Interviewer: The target is a YCII-related domain-containing protein, possibly a single domain of it: MNQYLITAYDFTDEHALERRMAIRPHHLDGASALKANGNFILGGAMLNDEGKMIGSTMVLQFETEEELEAWKQGEPYITQKVWETVDVKPFKVATVS

The starting antibody Fv is: VH: EVQLQESGAELMKPGASVKISCKATGYSITDYAMEWIKQRPGHSLEWIGEIWAKVNYTYYNEKVKGKVTFTADASSNTAYMQLSSLTSEDSAVYYCARKDRGFDYWGQGTTLTVSS VL: DIELTQSPATLSVTPGDSVSLSCRASQSIFASLHWYQQKSHESPRLLIKYASQLESGIPSRFSGSGSGTDFTLSINSVETEDFGVYFCQQAFGLQFTFGGGTKLDIK

The two are predicted to dock like this:
Amino acid sequence: MNQYLITAYDFTDEHALERRMAIRPHHLDGASALKANGNFILGGAMLNDEGKMIGSTMVLQFETEEELEAWKQGEPYITQKVWETVDVKPFKVATVS
Amino acid sequence: EVQLQESGAELMKPGASVKISCKATGYSITDYAMEWIKQRPGHSLEWIGEIWAKVNYTYYNEKVKGKVTFTADASSNTAYMQLSSLTSEDSAVYYCARKDRGFDYWGQGTTLTVSS
Amino acid sequence: DIELTQSPATLSVTPGDSVSLSCRASQSIFASLHWYQQKSHESPRLLIKYASQLESGIPSRFSGSGSGTDFTLSINSVETEDFGVYFCQQAFGLQFTFGGGTKLDIK
């Protein structure tokens, strides 16, 4: 499988955090489905100095770029405008003993 | 032991409104979304929508937008669904369900009959 | 909307038979599929999450498989308590849908 590093930053409008928290259960359901399918390696929220969520980092894997694009089309944080920017780069998880 | 107790059966006339309640015990309704599902006799399950009471977030099936309103009262641990402008097509059993990834606990169902 | 097509519509079996029920999605939903059982005059009961994860309290004779668009619920050695209707449900994105159901009848 091809591995990808996804770095996403939230919108910064007055309601951005409220919107993230409302949509977060759906985002986590999607991550659980990816994990069940072998596509999820890790993920988490990026925090500011006050401990508030301002973005997300994920490491996902897919067999094709077409699957990656299908994930984007269904990702609630994208479709419901939680993430303003989404950067996707090829990635390789290191093996550490 | 998680339980969802719905309000009793309703017999309504066309054009009226009805409010169905779903009282949760064994957990707080602020911790999980509450889902609402319709089932007409001999038909499949139809998802109506959900409410996340902690943030008062509601999301509706597009087919029922304007027909249905969800509310919740955290102090009584109860979710509500209001149906307006009732027609015979609204005659069905209505379930509430808790979402913890899947719909893991369901109410007993509220039978709504709309007849002239 | 993502459509789910369940087949067959009805399946008649004798207790002890093993069966497989099909659910097909109109587009890839990865593993975002759940299975429910509904017995006559009862509320639905969650059986399987994310295509293959057995819900706590569900007998091990139930299993699920598949990903993408094709999913299967299997019951190994059907028991008399298993008769009823089985629904698949997709949870990809925010608009959830159910399949039409497969009725499991005694032969």
């Amino acid at each position: 499988m091809n591995q990808y590093l996804i770095t996403a930053y939230d919108f910064t409008d007055e309601h951005a955090l409220e919107r993230r928290m409302a949509i977060r259960p759906h985002h986590l359901d999607g991550a659980s489905a990816l994990k069940a399918n072998g596509n999820f390696i890790l993920g988490g929220a990026m925090l500011n100095d006050e401990g508030k969520m301002i973005g997300s980092t994920m490491v996902l894997q897919f067999e094709t770029e077409e699957e990656l694009e299908a994930w984007k089309q269904g990702e609630p944080y994208i479709t419901q405008k939680v993430w303003e920017t989404v950067d996707v780069k090829p990635f390789k998880v290191a093996t550490v003993s | 032991e998680v339980q969802l107790q719905e309000s009793g059966a309703e017999l309504m006339k066309p054009g009226a409104s009805v409010k169905i309640s779903c009282k949760a015990t064994g957990y707080s309704i602020t911790d999980y979304a509450m889902e609402w599902i319709k089932q007409r006799p001999g038909h499949s399950l139809e998802w109506i929508g959900e409410i996340w009471a902690k943030v008062n977030y509601t999301y509706y099936n597009e087919k029922v937008k304007g027909k249905v309103t969800f509310t919740a009262d955290a102090s009584s641990n109860t979710a509500y669904m209001q149906l307006s402008s009732l027609t015979s097509e609204d005659s069905a059993v209505y379930y509430c369900a808790r979402k913890d990834r899947g719909f893991d606990y369901w109410g007993q169902g509220t039978t709504l009959t709309v007849s002239s | 909307d993502i459509e789910l097509t369940q087949s067959p519509a009805t399946l008649s079996v004798t207790p002890g038979d093993s069966v497989s029920l099909s659910c097909r999605a109109s587009q890839s939903i990865f593993a975002s599929l759940h299975w429910y059982q509904q017995k006559s005059h009862e509320s639905p009961r969650l059986l399987i999450k994310y295509a293959s994860q057995l819900e706590s309290g569900i007998p091990s004779r139930f299993s699920g498989s598949g990903s993408g668009t094709d999913f299967t619920l299997s019951i190994n050695s059907v028991e008399t308590e298993d008769f009823g209707v089985y629904f698949c449900q997709q949870a990809f994105g925010l608009q959830f849908t159910f399949g039409g159901g497969t009725k499991l009848d005694i032969k």

Where do they meet?

Designer: On a mostly helical surface. I label antibody residues HC or LC, for heavy or light chain, and leave target residues unlabelled, numbering each chain sequentially. The HC loops meet A22, I23, P25, H26 and D29. The LC covers S32 to N37, a hydrophobic patch including L34, F62, A70 and W71, and the surface around H26, G74, P76 and Q80. All structures and binding effects here are inferred by computation, not observed.

Interviewer: What does HC V55S/LC Y50E do?

Designer: Predicted binding is essentially unchanged, so the starting design remains the lead. HC S55 still rests against A22, while LC E50 trades aromatic packing for hydrogen bonds to S32 and the A33 backbone, keeping some contact with A36. HC R101 also bonds to S32, but these polar additions bring no evident benefit.

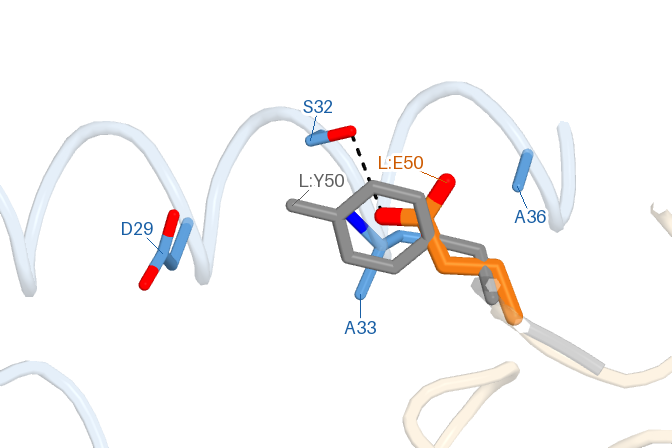
LC Y50E beside D29, S32, A33 and A36, with the old side chain gray, the new one orange and target residues blue. Throughout, dashed lines are the polar contacts of just the one model drawn; the description keeps to bonds found in a majority of the models.

Interviewer: And HC W52Y/LC L94I?

Designer: This variant is predicted to bind better and becomes the current lead. The smaller HC ring still meets P25, and LC I94 keeps leucine's partners, H26, P76 and Q80. LC S67 loses its hydrogen bond to N37. A subtler fit may help, but the contacts don't explain the gain or single out either substitution.

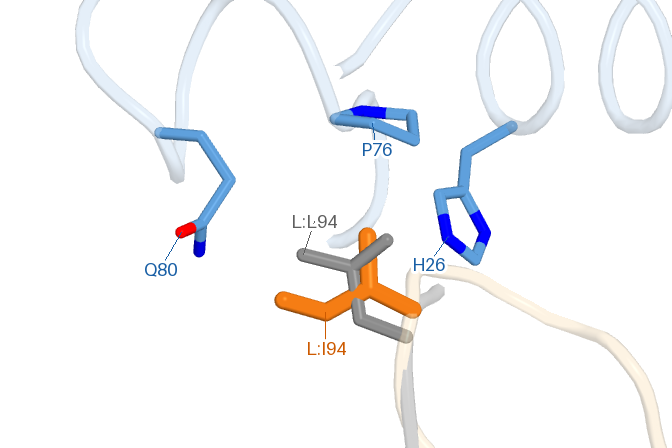
LC L94I with H26, P76 and Q80.

Interviewer: What about HC E50D/HC V55S?

Designer: Predicted binding is reduced. Aspartate, one carbon shorter, loses the hydrogen bond from HC E50 to H26, and LC F96 also leaves that histidine. HC S55 no longer holds A22. Since serine is tolerated in the earlier pairing, I suspect the shortened acid, though the backgrounds differ.

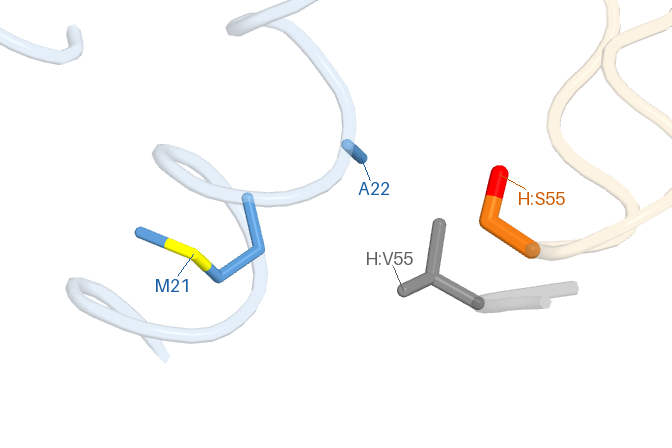
HC V55S near M21 and A22.

Interviewer: How does HC Y52S/HC R101Q fare?

Designer: It is predicted to bind about as well as the current lead, which stays. Serine gives up the ring's contact with P25. HC R101 only grazes D29 and S32, and glutamine just brushes S32. The bond from LC S67 to N37 returns, possibly offsetting a loss.

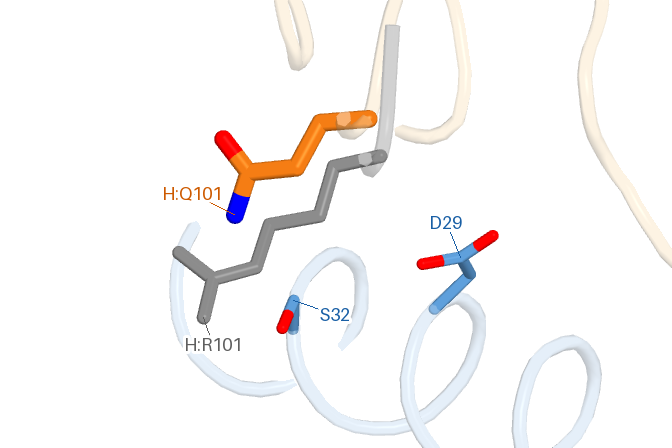
HC R101Q beside D29 and S32.

Interviewer: And HC R101S/LC I94L?

Designer: Predicted binding holds level, and neither substitution is kept. HC S101 sits at the fringe near D29, and leucine covers the same three residues as isoleucine, although LC F96 loses H26. Either branched hydrophobic side chain seems acceptable at LC 94.

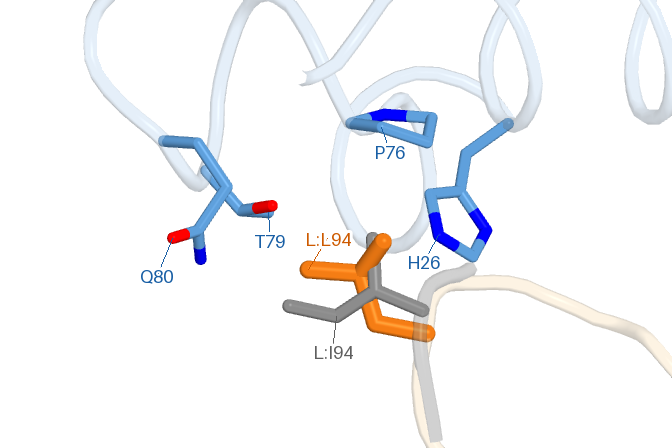
LC I94L among H26, P76, T79 and Q80.

Interviewer: What happens with HC Y59V/LC G93Y?

Designer: That pair is predicted to bind worse. HC V59 loses a faint contact with Q80. Where glycine hardly meets the target, LC Y93 lies against Q73 and G74 and bonds to the A70 backbone, but neighbouring LC I94 loses P76. The added ring may shift the loop, though the HC substitution could also be responsible.

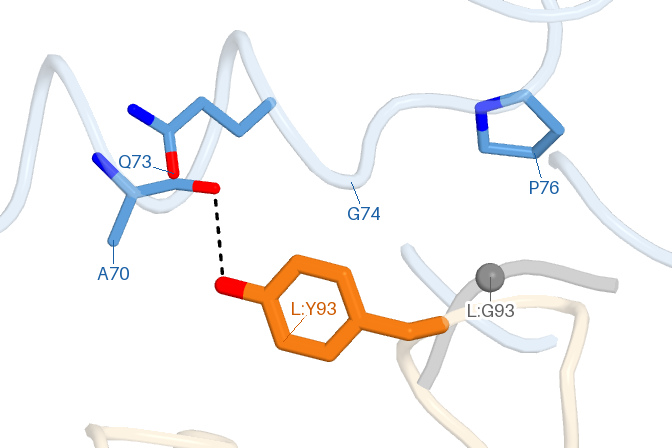
LC G93Y with A70, Q73, G74 and P76.

Interviewer: What about HC Y59W/LC F30Y?

Designer: Predicted binding is reduced here too. Tryptophan reaches I23 and H26, while LC Y30 keeps much of phenylalanine's hydrophobic contact and adds hydrogen bonds to the E67 and W71 backbones. Those gains don't explain the result. Burying a hydroxyl costs it its interactions with water, which might contribute.

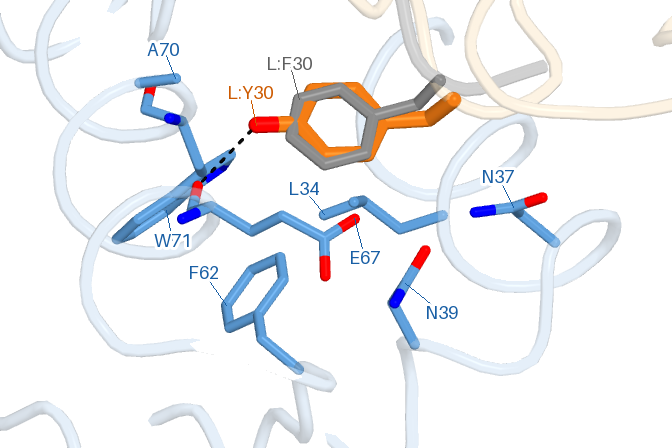
LC F30Y near L34, N37, F62, E67 and W71.

Interviewer: And LC F30L/LC F92H?

Designer: Predicted binding is improved, making this the current lead. LC L30 keeps E67, A70 and W71 while releasing L34 and F62. LC H92 retains the contact with G74 and adds a hydrogen bond to the A70 backbone, which phenylalanine's ring cannot make. At H26, HC Y57 gains contact as LC F96 loses it. Both an easier fit and the new bond could contribute.

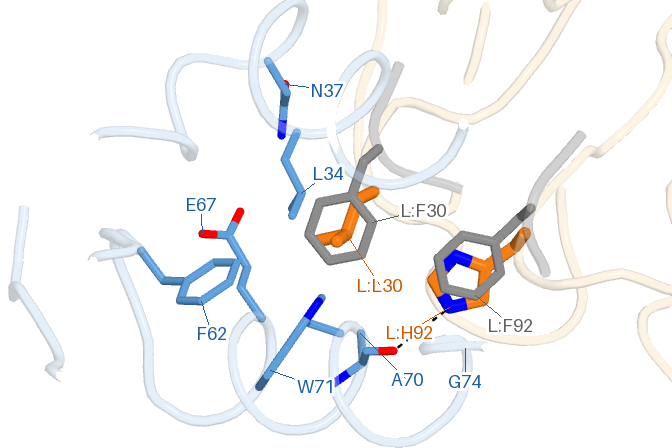
LC F30L/LC F92H with L34, F62, E67, A70, W71 and G74.

Interviewer: What does LC H92Y do alone?

Designer: It leaves predicted binding about the same, so histidine stays. Tyrosine preserves the bond to the A70 backbone and adds another to that of G74. A ring able to donate a hydrogen bond to A70 may be all this position needs.

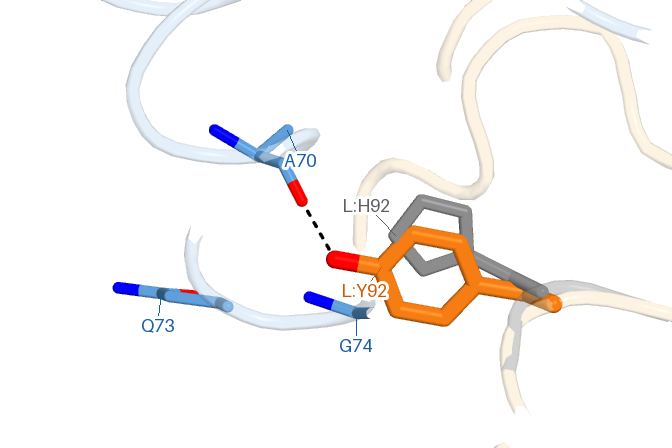
LC H92Y beside A70, Q73 and G74.

Interviewer: How about HC Y52M/HC K99S?

Designer: Predicted binding is effectively unchanged, and the current lead stands. Methionine takes over the contact with P25. Serine abandons lysine's hydrogen bond to H26 and salt bridge with D29, suggesting that these contribute little overall, perhaps because pulling charges out of water is costly.

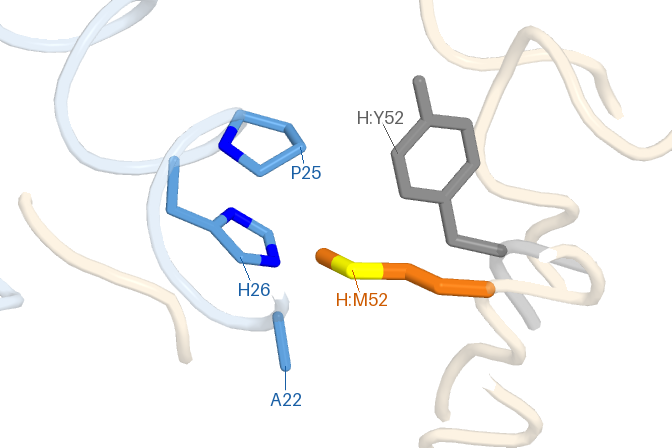
HC Y52M near A22, P25 and H26.

Interviewer: And LC A31I/LC G93R?

Designer: This variant is predicted to bind comparably and is not carried forward. LC I31 adds A36 to alanine's contact with N37, and LC R93 bonds to the Q73 backbone. Meanwhile LC Y50 slips off S32 and A36, so gains and losses may cancel.

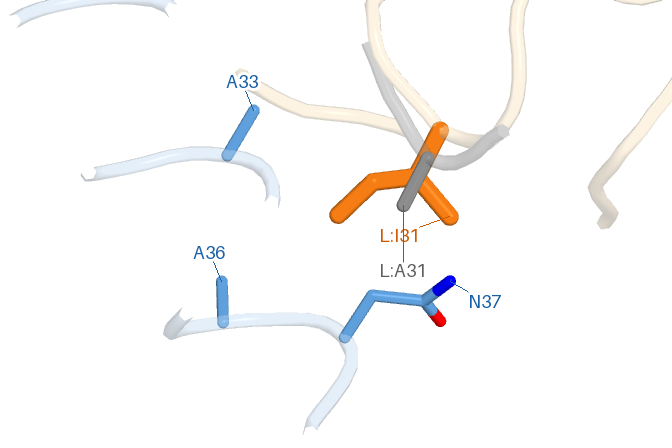
LC A31I with A33, A36 and N37.

Interviewer: What about LC Q27W/LC A31Y?

Designer: It is predicted to bind far worse. Tryptophan settles against Q73, which glutamine only skims, and LC Y31 meets N37 as alanine does. LC Y50 loses S32, while LC H92 gains a bond to the G74 backbone. Such modest changes don't account for the large drop, although two bulky rings might strain this loop.

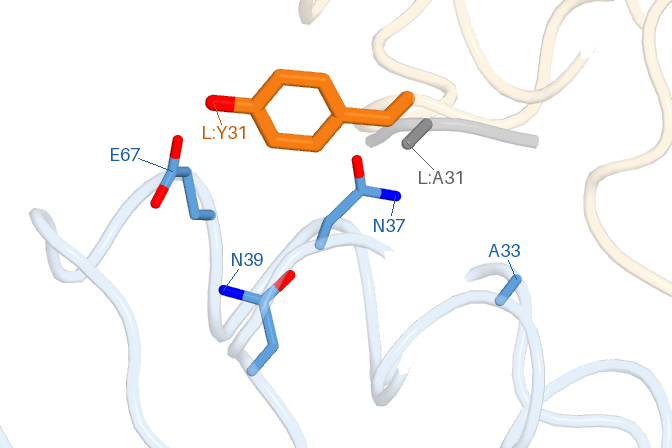
LC A31Y near A33, N37, N39 and E67.

Interviewer: How does HC R101G/LC L30F compare?

Designer: Predicted binding is reduced. Phenylalanine regains L34 and F62, HC G101 remains marginal near D29, and HC Y57 loses H26. Other variants tolerate replacing HC R101, so leucine probably suits LC 30 better despite touching less. Glycine could also loosen the HC loop, however.

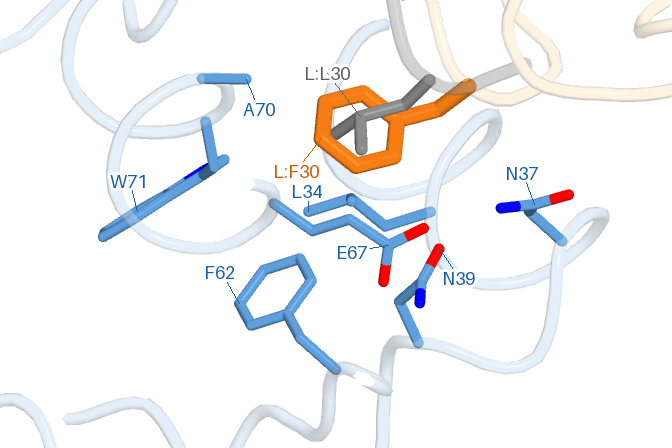
LC L30F among L34, F62, E67, A70 and W71.

Interviewer: And HC Y57H/LC L30T?

Designer: The pair is predicted to bind worse. HC H57 keeps A22 but loses I23 and H26, and the short, polar LC T30 lets go of E67, A70 and W71. Both substitutions remove packing, so either could explain the decline.

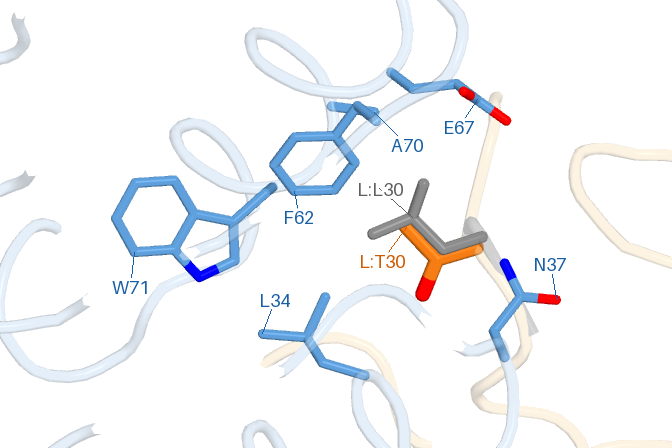
LC L30T with E67, A70, W71 and nearby target residues.

Interviewer: What happens with HC K99F?

Designer: It is predicted to bind better and becomes the current lead. Phenylalanine lies against H26 and D29, replacing lysine's hydrogen bond and salt bridge. Around it, HC E50 adds packing against H26, HC Y52 reaches A22 and LC Y50 bonds to D29, though HC Y57 loses H26. This lone substitution earns the credit, plausibly by covering the histidine while freeing D29 for another partner.

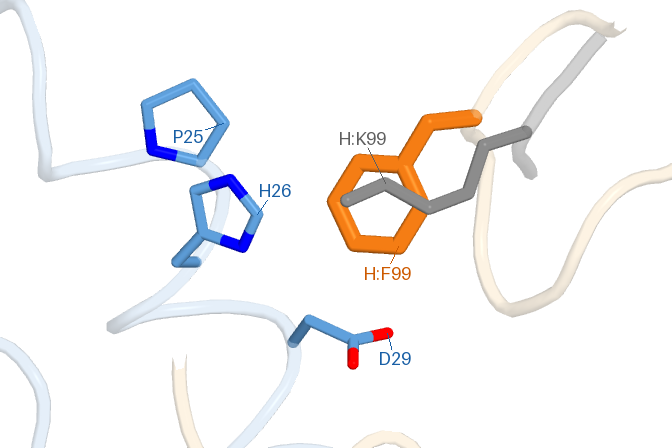
HC K99F beside P25, H26 and D29.

Interviewer: And LC S32R/LC I94Q?

Designer: Predicted binding is sharply reduced. Where serine only brushes A33, arginine presses against it and forms a salt bridge with D29. Glutamine, however, loses isoleucine's hold on H26 and P76 and scarcely reaches Q80. Losing that nonpolar support is a likely cause, though arginine may carry its own cost.

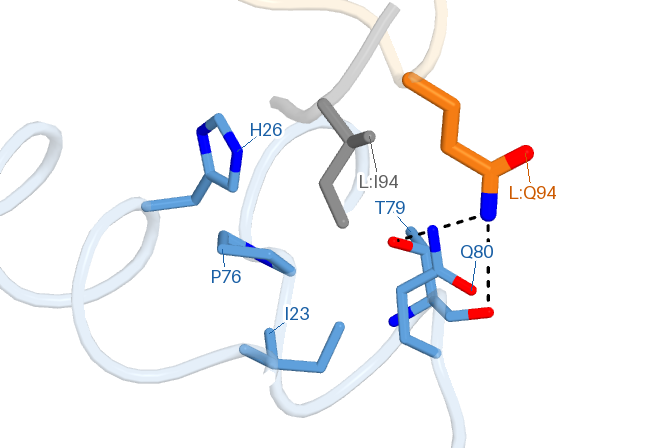
LC I94Q near I23, H26, P76, T79 and Q80.

Interviewer: Which design comes out best overall?

Designer: The one carrying HC W52Y/HC K99F/LC F30L/LC F92H/LC L94I. It is predicted to bind far better than the start, with a confidently modelled interface.

Its sequence is: VH: EVQLQESGAELMKPGASVKISCKATGYSITDYAMEWIKQRPGHSLEWIGEIYAKVNYTYYNEKVKGKVTFTADASSNTAYMQLSSLTSEDSAVYYCARFDRGFDYWGQGTTLTVSS VL: DIELTQSPATLSVTPGDSVSLSCRASQSILASLHWYQQKSHESPRLLIKYASQLESGIPSRFSGSGSGTDFTLSINSVETEDFGVYFCQQAHGIQFTFGGGTKLDIK

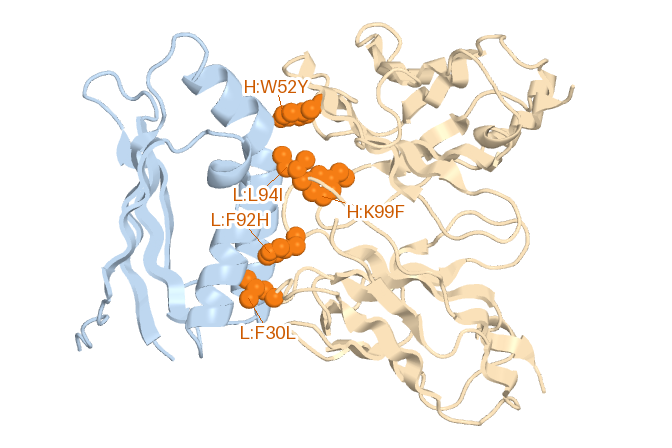
The final complex, with the target pale blue, the binder pale orange and side chains that differ from the start as orange spheres.

Interviewer: What does this target want from a binder?

Designer: The predictions favor surrounding H26 with phenylalanine at HC 99, a glutamate's reach at HC 50, and isoleucine or leucine at LC 94, which also covers P76 and Q80. Tyrosines at HC 52 and HC 57 cover A22, I23 and P25, and LC Y50 spans D29 to A36, although HC 52 and LC 50 appear tolerant. Near A70, the preference is for leucine at LC 30 with a hydrogen-bonding ring at LC 92.

The predictions argue against shortening HC 50, putting polar side chains at LC 30 or LC 94, and placing large rings at both LC 27 and LC 31, though these warnings all rest on paired substitutions. Well-fitted packing appears to matter more here than extra hydrogen bonds or salt bridges.